# Mutating a nanobody against a Ruminococcus heavy metal-binding protein

The target is a heavy metal-binding family protein from Ruminococcus, or possibly one domain of it.

Target sequence: MVKMTLGVEGMMCPHCEAHVNEDISKAFKVESVVSDHDANTTVVVAEAAISEGELKKVIDEAGYKLVSYACENA

Starting nanobody, numbered sequentially along the chain: QVQLVESGGGLVQAGGSLRLSCAASGFTSDRFRDYWYRQAPGKEREWVAAIDYRRGRAEYADSVKGRFTISRDNAKNTVYLQMNSLKPEDTAVYYCYVFSGGEYWGQGTQVTVSA

Modelled complex:
Amino acid sequence: MVKMTLGVEGMMCPHCEAHVNEDISKAFKVESVVSDHDANTTVVVAEAAISEGELKKVIDEAGYKLVSYACENA
Amino acid sequence: QVQLVESGGGLVQAGGSLRLSCAASGFTSDRFRDYWYRQAPGKEREWVAAIDYRRGRAEYADSVKGRFTISRDNAKNTVYLQMNSLKPEDTAVYYCYVFSGGEYWGQGTQVTVSA
Repeated sequence: MVKMTLGVEGMMCPHCEAHVNEDISKAFKVESVVSDHDANTTVVVAEAAISEGELKKVIDEAGYKLVSYACENA
Repeated sequence: QVQLVESGGGLVQAGGSLRLSCAASGFTSDRFRDYWYRQAPGKEREWVAAIDYRRGRAEYADSVKGRFTISRDNAKNTVYLQMNSLKPEDTAVYYCYVFSGGEYWGQGTQVTVSA
């Protein structure tokens, strides 16, 4: 399993969390997606790493901004 | 140059209504959502409502759900907050907000609800 911790700006209300989670889950095969609009974070767990570029595209198309990416084995 | 200009605030008695407007100009990036926030004296700014244009959905804080309605007039590039059944606890400065390549805030408009 791989854990990707994303910094995401523009999640300015509680419902933005669901929007980001839904969009990532639609675009990629993931074990979990948890977004926190207060912390400006989205944590994605999957069998294989998803690249920063692929995640950036989904986040940009949703109207948010990816500002950091960290990937580690989980 | 990006500008957000709020208007429509004022003094109103409890149970009354107000309609706030936010006129937007100067955006060069896509604008996916518009938001309303409010800040009462001595309190942190809190989210009130959002409208998501791609999803076609409006969302509200629990404290205003059923009383407030966010909407947009695309022809005027203006976002509205219709506030009904106002309570003294709704007293605050109301801000419109946009995230579009960065954060943009309006100057705020005062809403005062008297008992």

Nothing here is measured: every structure and outcome is a computed prediction.

## Arg33Lys + Arg55Lys

I only have budget for mutants predicted to improve binding. Does Arg33Lys + Arg55Lys qualify?

Result: It doesn't; predicted binding goes down. These swaps in the nanobody's CDR1 and CDR2 loops keep the positive charges but trade guanidinium groups for amines. Neither design docks reliably, so contacts cannot explain the drop. The starting nanobody remains the incumbent, the best design so far and the parent of the next mutant.

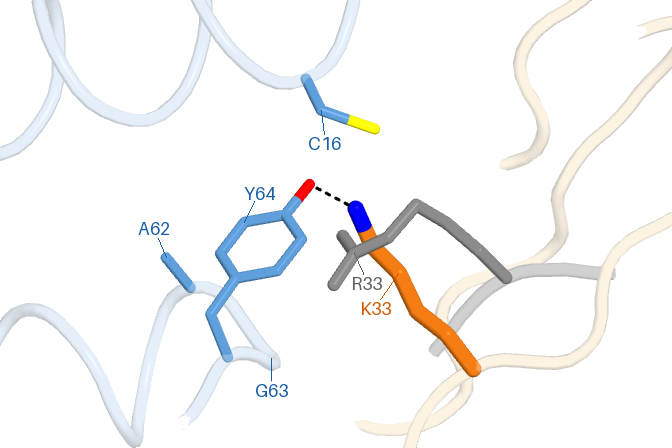
Arg33Lys with target Cys16, Ala62, Gly63 and Tyr64, showing the old side chain in gray, the new in orange and target residues in blue. These views use one predicted model apiece and draw its polar contacts as dashes; the text follows the consensus of the predictions, so the two can differ.

## Arg33Tyr + Arg55Gly

True or false: Arg33Tyr + Arg55Gly would cost the nanobody some predicted binding.

Result: True, binding is lost in the model. CDR1 gains an aromatic ring, CDR2 loses a side chain, and each gives up a positive charge. The binding mode is still uncertain, leaving the decline unexplained, and the incumbent stays.

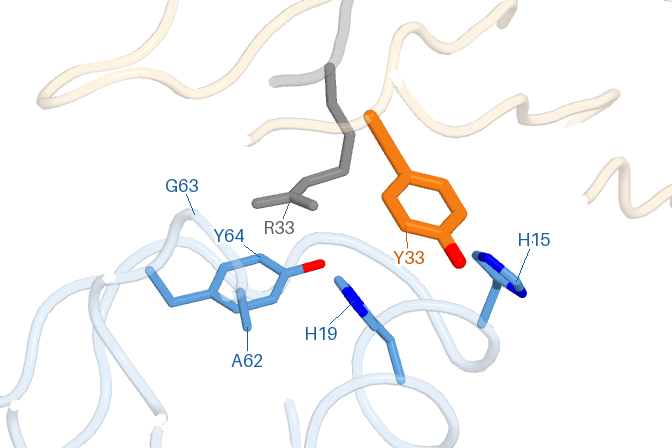
Arg33Tyr with target His15, His19 and Tyr64.

## Arg33Ile + Tyr97Leu

Does Arg33Ile + Tyr97Leu undermine whatever hold the incumbent has on the target?

Result: No, it is predicted to strengthen it. The nanobody now settles into a credible pose, with Ile33 in CDR1 against target Tyr64 and Leu97 in CDR3 against target Met12. Compact hydrocarbon side chains plausibly suit these largely nonpolar partners better than a charged arginine and a bulky tyrosine, though neither mutation is tested alone. Both carry forward.

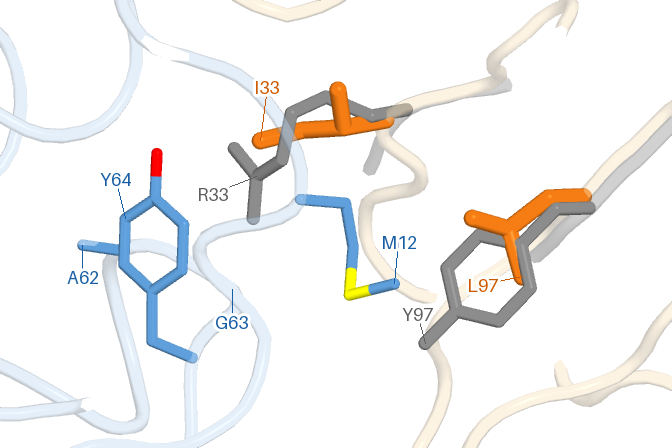
Arg33Ile + Tyr97Leu with target Met12 and Tyr64.

## Ile33Gly + Tyr35Ser

Is the Ile33Gly + Tyr35Ser mutant predicted to be the better binder?

Result: No, it is predicted to be far worse. In the incumbent's CDR1, Ile33 meets target Tyr64, while Tyr35 lies against target Met12, Cys13 and Cys16 and hydrogen-bonds to the backbone of target Gly10. Glycine and serine probably leave too little surface to cover these patches. The mutant has no dependable pose and is dropped.

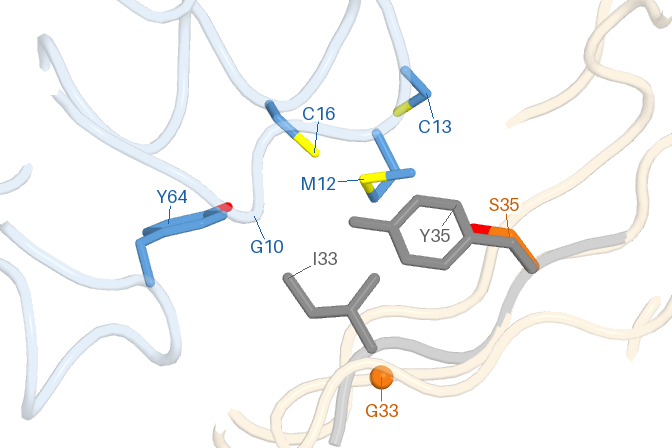
Ile33Gly + Tyr35Ser laid onto the incumbent's pose, with target Gly10, Met12 and Tyr64.

## Tyr35Pro + Glu59Leu

Does Tyr35Pro + Glu59Leu qualify for a budget reserved for predicted gains?

Result: It doesn't; modelled binding falls steeply. Proline removes the aromatic ring and hydroxyl of nanobody Tyr35 and may distort the backbone. Leucine replaces Glu59, a CDR2 acid resting against target His15. Either change could explain why the mutant no longer docks convincingly, and neither is kept.

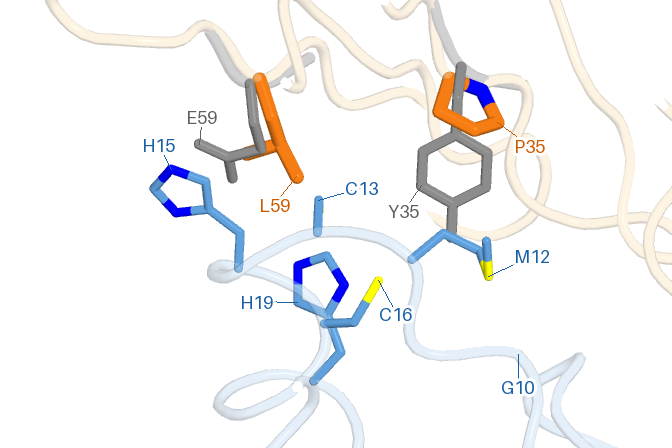
Tyr35Pro + Glu59Leu laid onto the incumbent's pose, with target Met12, His15 and Cys16.

## Tyr35Ser + Phe99Leu

True or false: Tyr35Ser + Phe99Leu would sacrifice some predicted binding.

Result: True, and the computed loss is large. Phe99 in CDR3 spans target Glu9, Gly10, Met12, Tyr64 and Lys65, beside the patch covered by nanobody Tyr35. Removing both rings probably strips out much of the central packing. No trustworthy pose remains, and the incumbent stands.

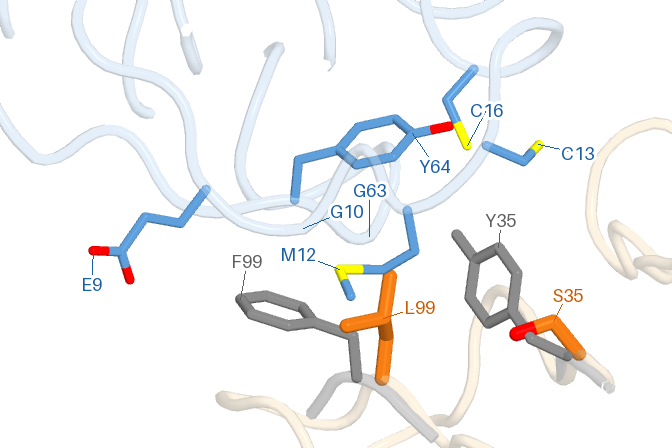
Tyr35Ser + Phe99Leu laid onto the incumbent's pose, with target Glu9, Met12 and Tyr64.

## Arg31Tyr + Leu97Asn

Does Arg31Tyr + Leu97Asn undermine what the incumbent does well?

Result: Yes, it weakens predicted binding. In the incumbent, Arg31 of CDR1 touches target Gly63, and Leu97 touches target Met12. Asparagine is near leucine in size but polar, so it may be a poorer neighbor for methionine. With the pose uncertain, the blame cannot be divided, and both mutations are discarded.

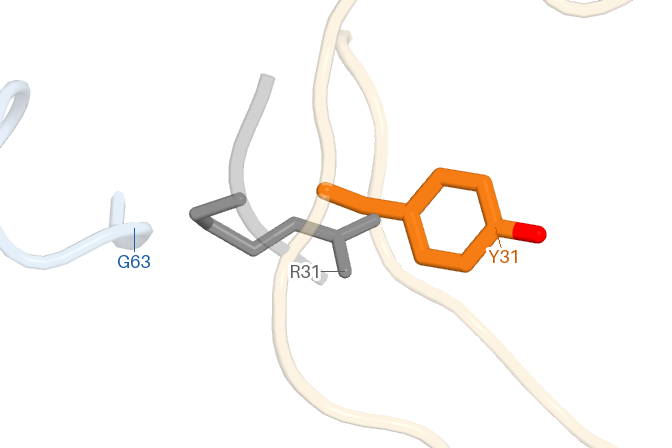
Arg31Tyr laid onto the incumbent's pose, with target Gly63.

## Arg31Tyr + Leu97Tyr

Is Arg31Tyr + Leu97Tyr expected to outbind the incumbent?

Result: No, it is predicted worse. Nanobody position 97 regains its original tyrosine, and the docking becomes unreliable. That fits a preference for leucine beside target Met12, but Arg31Tyr is shared with the previous mutant and could account for both declines. The incumbent is unchanged.

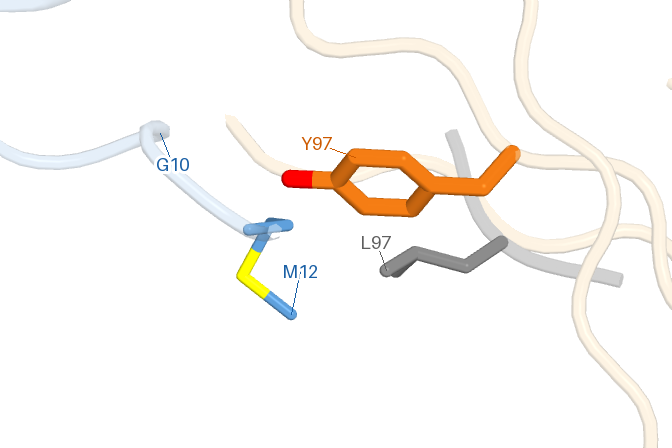
Leu97Tyr with target Gly10 and Met12.

## Asp52Glu + Phe99Tyr

If only predicted improvements get funded, does Asp52Glu + Phe99Tyr make the cut?

Result: It doesn't; computed binding is about flat. In CDR2, Asp52 only grazes target His19, whereas the longer Glu52 hydrogen-bonds to it but brings negative charge near target Asp23. Nanobody Tyr99 keeps phenylalanine's contacts except that with target Met12.

Elsewhere, nanobody Arg57 gains a salt bridge to target Asp23, and nanobody Tyr35 and Glu59 gain hydrogen bonds to the target's Met12 backbone and His19, respectively. The backbone of nanobody Gly101 loses its bond to target Lys65. Gains and costs may cancel, and the incumbent stays.

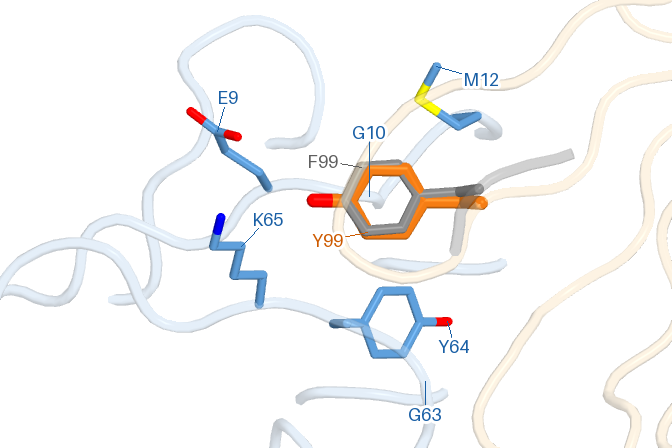
Phe99Tyr with target Glu9, Met12, Tyr64 and Lys65.

## Tyr35Phe + Arg55Asn

True or false: Tyr35Phe + Arg55Asn would loosen the nanobody's predicted grip.

Result: True, modelled binding is weaker. Phenylalanine keeps the ring of nanobody Tyr35 but has no hydroxyl to offer the backbone of target Gly10. Neutral asparagine cannot reproduce the salt bridge from nanobody Arg55 to target Asp23. Either missing polar contact could matter, though the mutant's pose is too uncertain to tell. It is set aside.

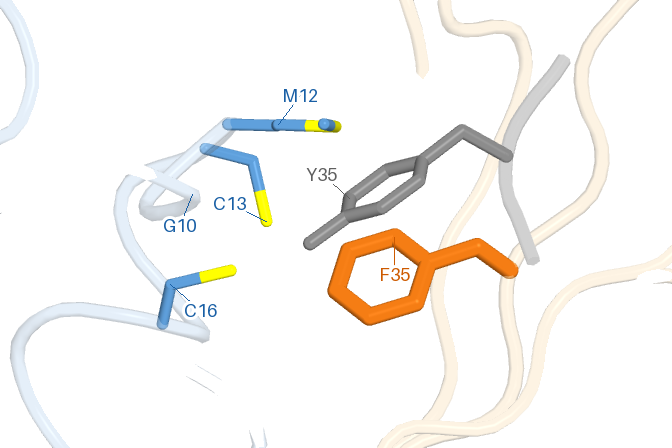
Tyr35Phe with target Gly10, Met12, Cys13 and Cys16.

## Ile33Val + Ala58Thr

Does Ile33Val + Ala58Thr undercut the incumbent's strengths?

Result: Yes, severely, according to the prediction. Valine shortens nanobody Ile33 by just one carbon where it meets target Tyr64, and Ala58 in CDR2 has no stable target contact. The fit at 33 may be exacting, or threonine may disturb CDR2, but the contacts hardly explain so large a fall. The mutant lacks a reliable pose and is dropped.

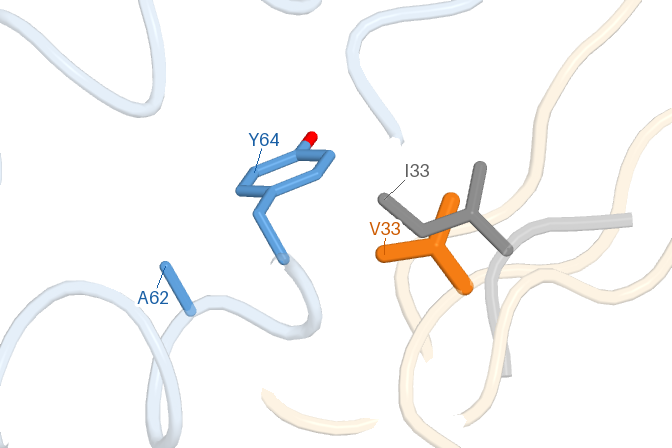
Ile33Val with target Ala62 and Tyr64.

## Phe32Arg + Glu103Tyr

Is Phe32Arg + Glu103Tyr predicted to make the better binder?

Result: Yes, it is predicted better. In CDR3, Glu103 simply rests against target Met12. Tyr103 covers target Glu9, Gly10 and Met12, hydrogen-bonding to Glu9 and the Gly10 backbone. A neutral ring with a hydroxyl plausibly suits this acidic edge better than another acid does.

In CDR1, Phe32 has no lasting contact, and Arg32 just brushes target Gly63. Nanobody Arg31 and Arg54 also gain salt bridges to target Glu61, and nanobody Tyr35 adds a hydrogen bond to the target's Met12 backbone. The two mutations' shares cannot be separated, and both join the incumbent.

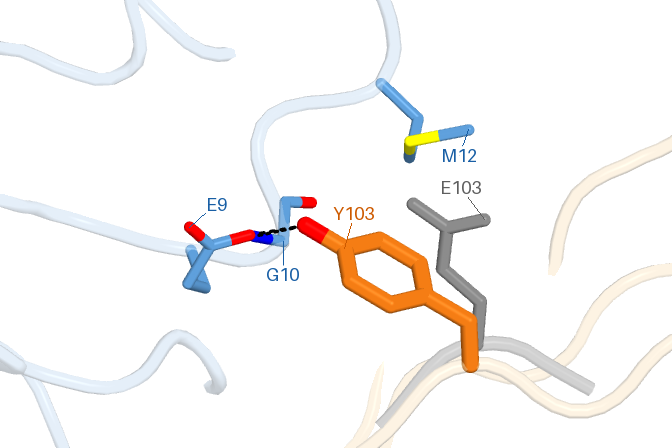
Glu103Tyr with target Glu9, Gly10 and Met12.

## Arg31Ser + Phe99Tyr

My budget covers only stronger predicted binders. Is Arg31Ser + Phe99Tyr one?

Result: It isn't; predicted binding plunges. Nanobody Arg31 lies along target Asp60 and Glu61, forming a salt bridge with the latter that serine cannot make. Phe99Tyr adds a hydroxyl to the ring facing target Glu9, Gly10, Tyr64 and Lys65. Its earlier, roughly neutral appearance casts suspicion on Arg31Ser, although both partner and background differ. The docking turns uncertain, and the incumbent holds.

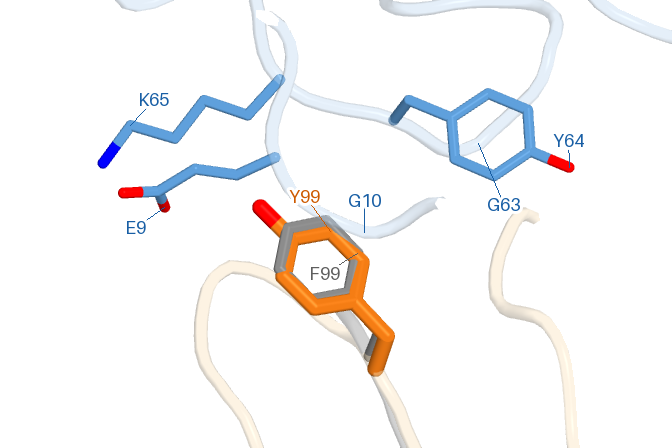
Phe99Tyr with target Glu9, Gly10, Tyr64 and Lys65.

## Tyr35Phe + Phe99Leu

True or false: Tyr35Phe + Phe99Leu would cost some predicted binding.

Result: True, a great deal is lost in the model. Nanobody position 35 gives up the hydroxyl suited to bonding with the backbones of target Gly10 and Met12. Position 99 gives up the flat ring that reaches from target Glu9 to Tyr64. Both replacements are hydrophobic, suggesting that greasiness alone is not enough. No convincing pose emerges, and neither is kept.

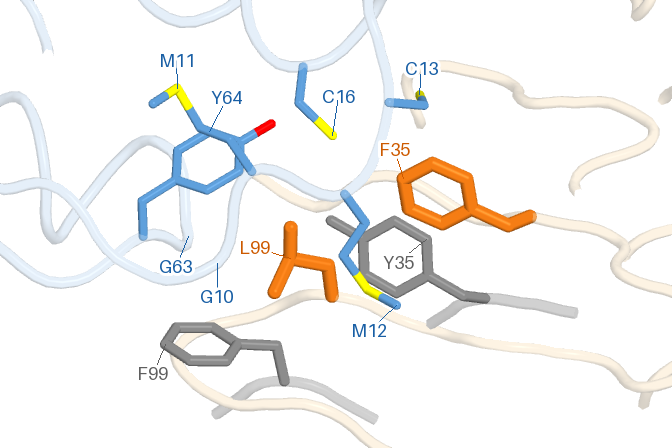
Tyr35Phe + Phe99Leu with target Gly10, Met12, Cys16 and Tyr64.

## Asp52Ile + Ala58Ile

Does Asp52Ile + Ala58Ile undermine what the incumbent has established?

Result: No, it is predicted to build on it. In CDR2, Asp52 skims target Ala62, while Ile52 lightly touches target His19, Ala62 and Tyr64. Nanobody position 58 makes no steady contact before or after. Nanobody Arg57 gains a salt bridge to target Asp23 and nanobody Trp105 meets target Met12, though nanobody Arg31 stops packing against target Glu61.

Removing a charge beside a partly nonpolar patch may help, but the direct contacts are too faint to settle the cause. Both isoleucines carry forward.

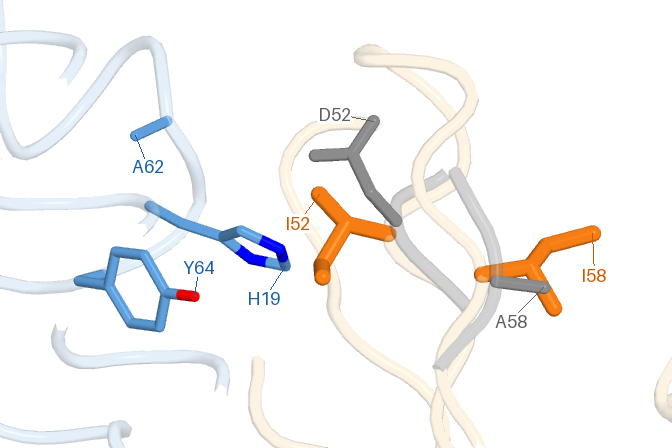
Asp52Ile + Ala58Ile with target His19, Ala62 and Tyr64.

## Ile33Val + Phe99Asn

Is Ile33Val + Phe99Asn the better binder by prediction?

Result: No, it is predicted to be much worse. Nanobody Ile33 sits against target Gly63 and Tyr64, and nanobody Phe99 shares that tyrosine while reaching target Glu9, Gly10 and Lys65. Trimming one and making the other small and polar probably breaks up this cluster. The mutant cannot be placed with confidence, so the incumbent remains.

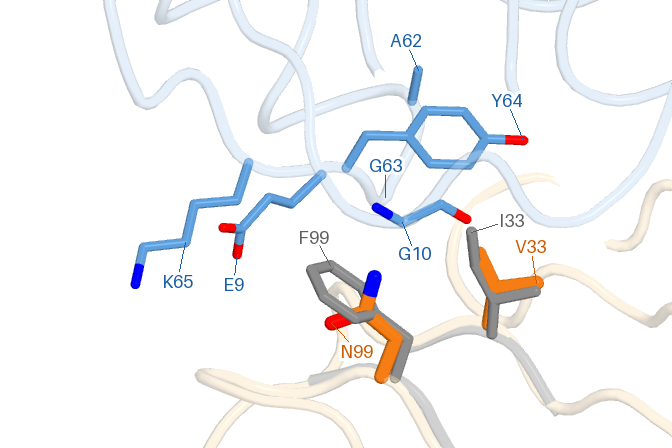
Ile33Val + Phe99Asn with target Glu9, Gly63, Tyr64 and Lys65.

## Tyr35Asn + Leu97Gly

Would Tyr35Asn + Leu97Gly earn a place in a budget for predicted gains?

Result: It wouldn't; computed binding drops sharply. Nanobody Asn35 still touches target Met12, but loses tyrosine's hydrogen bonds to the target backbone and its packing with target Cys13 and Cys16. Nanobody Gly97 scarcely reaches the methionine that leucine presses against.

Nanobody Phe99 picks up target Met12, while nanobody Ile33 leaves target Gly63 and nanobody Tyr103 loses its hydrogen bond to target Glu9. The smaller residues apparently leave the methionine poorly enclosed. Neither is adopted.

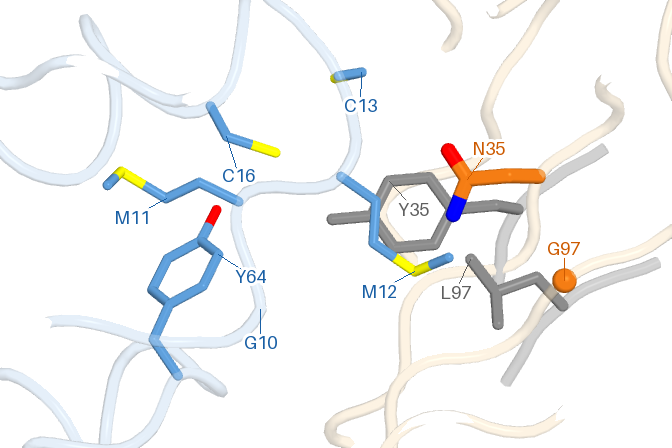
Tyr35Asn + Leu97Gly with target Gly10, Met12, Cys13 and Cys16.

## Gly101Asp

True or false: Gly101Asp would cost the nanobody some predicted binding.

Result: False; it gains binding in the model. The backbone of Gly101 in CDR3 hydrogen-bonds to target Lys65, whereas Asp101 only grazes that lysine. Meanwhile, nanobody Arg32 gains a salt bridge to target Asp60 and a hydrogen bond to the backbone of target Tyr64, and nanobody Ile33 loses contact with target Gly63.

This lone mutation earns the credit and is kept. Attraction to the lysine may contribute, but no salt bridge appears there, so the benefit may come from a small shift in how the nanobody sits.

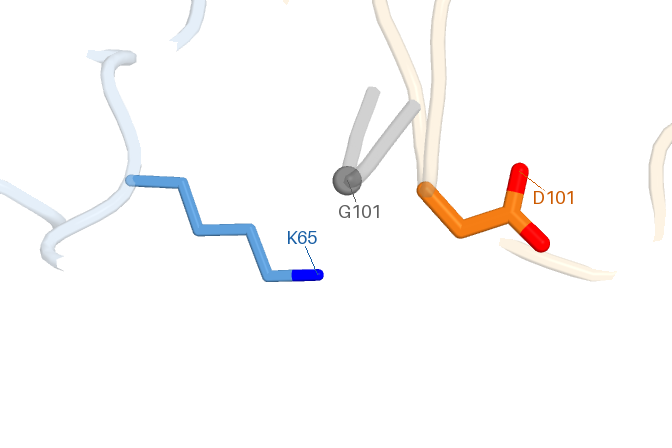
Gly101Asp with target Lys65.

## The resulting nanobody

The best design carries Phe32Arg + Arg33Ile + Asp52Ile + Ala58Ile + Tyr97Leu + Gly101Asp + Glu103Tyr. It is predicted to bind far better than the start, with moderate confidence in the modelled interface.

Final sequence: QVQLVESGGGLVQAGGSLRLSCAASGFTSDRRIDYWYRQAPGKEREWVAAIIYRRGRIEYADSVKGRFTISRDNAKNTVYLQMNSLKPEDTAVYYCLVFSDGYYWGQGTQVTVSA

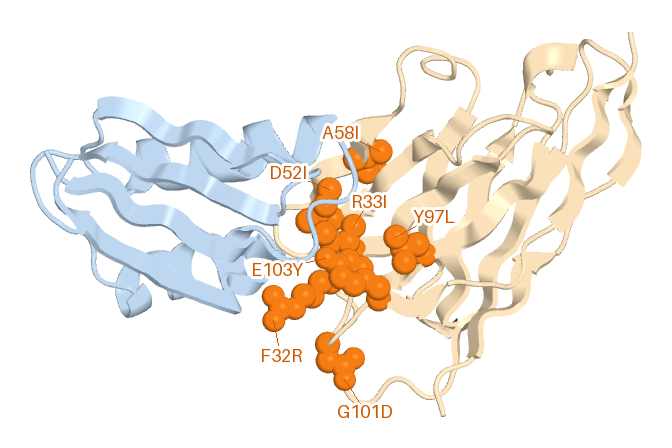
The final complex, with the target pale blue, the nanobody pale orange and side chains that differ from the start as orange spheres.

## What this target wants from a binder

The predictions favor a snug enclosure around target Met12, combining nonpolar packing with hydrogen bonds to the nearby backbone. On the nanobody, that means leucine at 97 and tyrosines at 35, 103 and framework position 37. Nanobody Ile33 and Phe99 extend the packing to target Tyr64. Framework Trp47 covers target Cys13, Pro14 and His15, and nanobody Glu59 hydrogen-bonds to target His19.

Around this center, the models favor arginines facing the target's acids: nanobody Arg32 and Arg54 pair with target Asp60, and nanobody Arg55 and Arg57 with target Asp23. They also favor aspartate at nanobody position 101 and the isoleucine pair at 52 and 58, perhaps for indirect reasons.

The predictions argue against replacing nanobody Tyr35, Leu97 or Arg31, shrinking Ile33, or removing the ring at 99. Every mutant that does so fares worse, even with swaps as mild as valine for isoleucine. All of them carry two mutations, so these warnings rest on recurring patterns rather than isolated tests.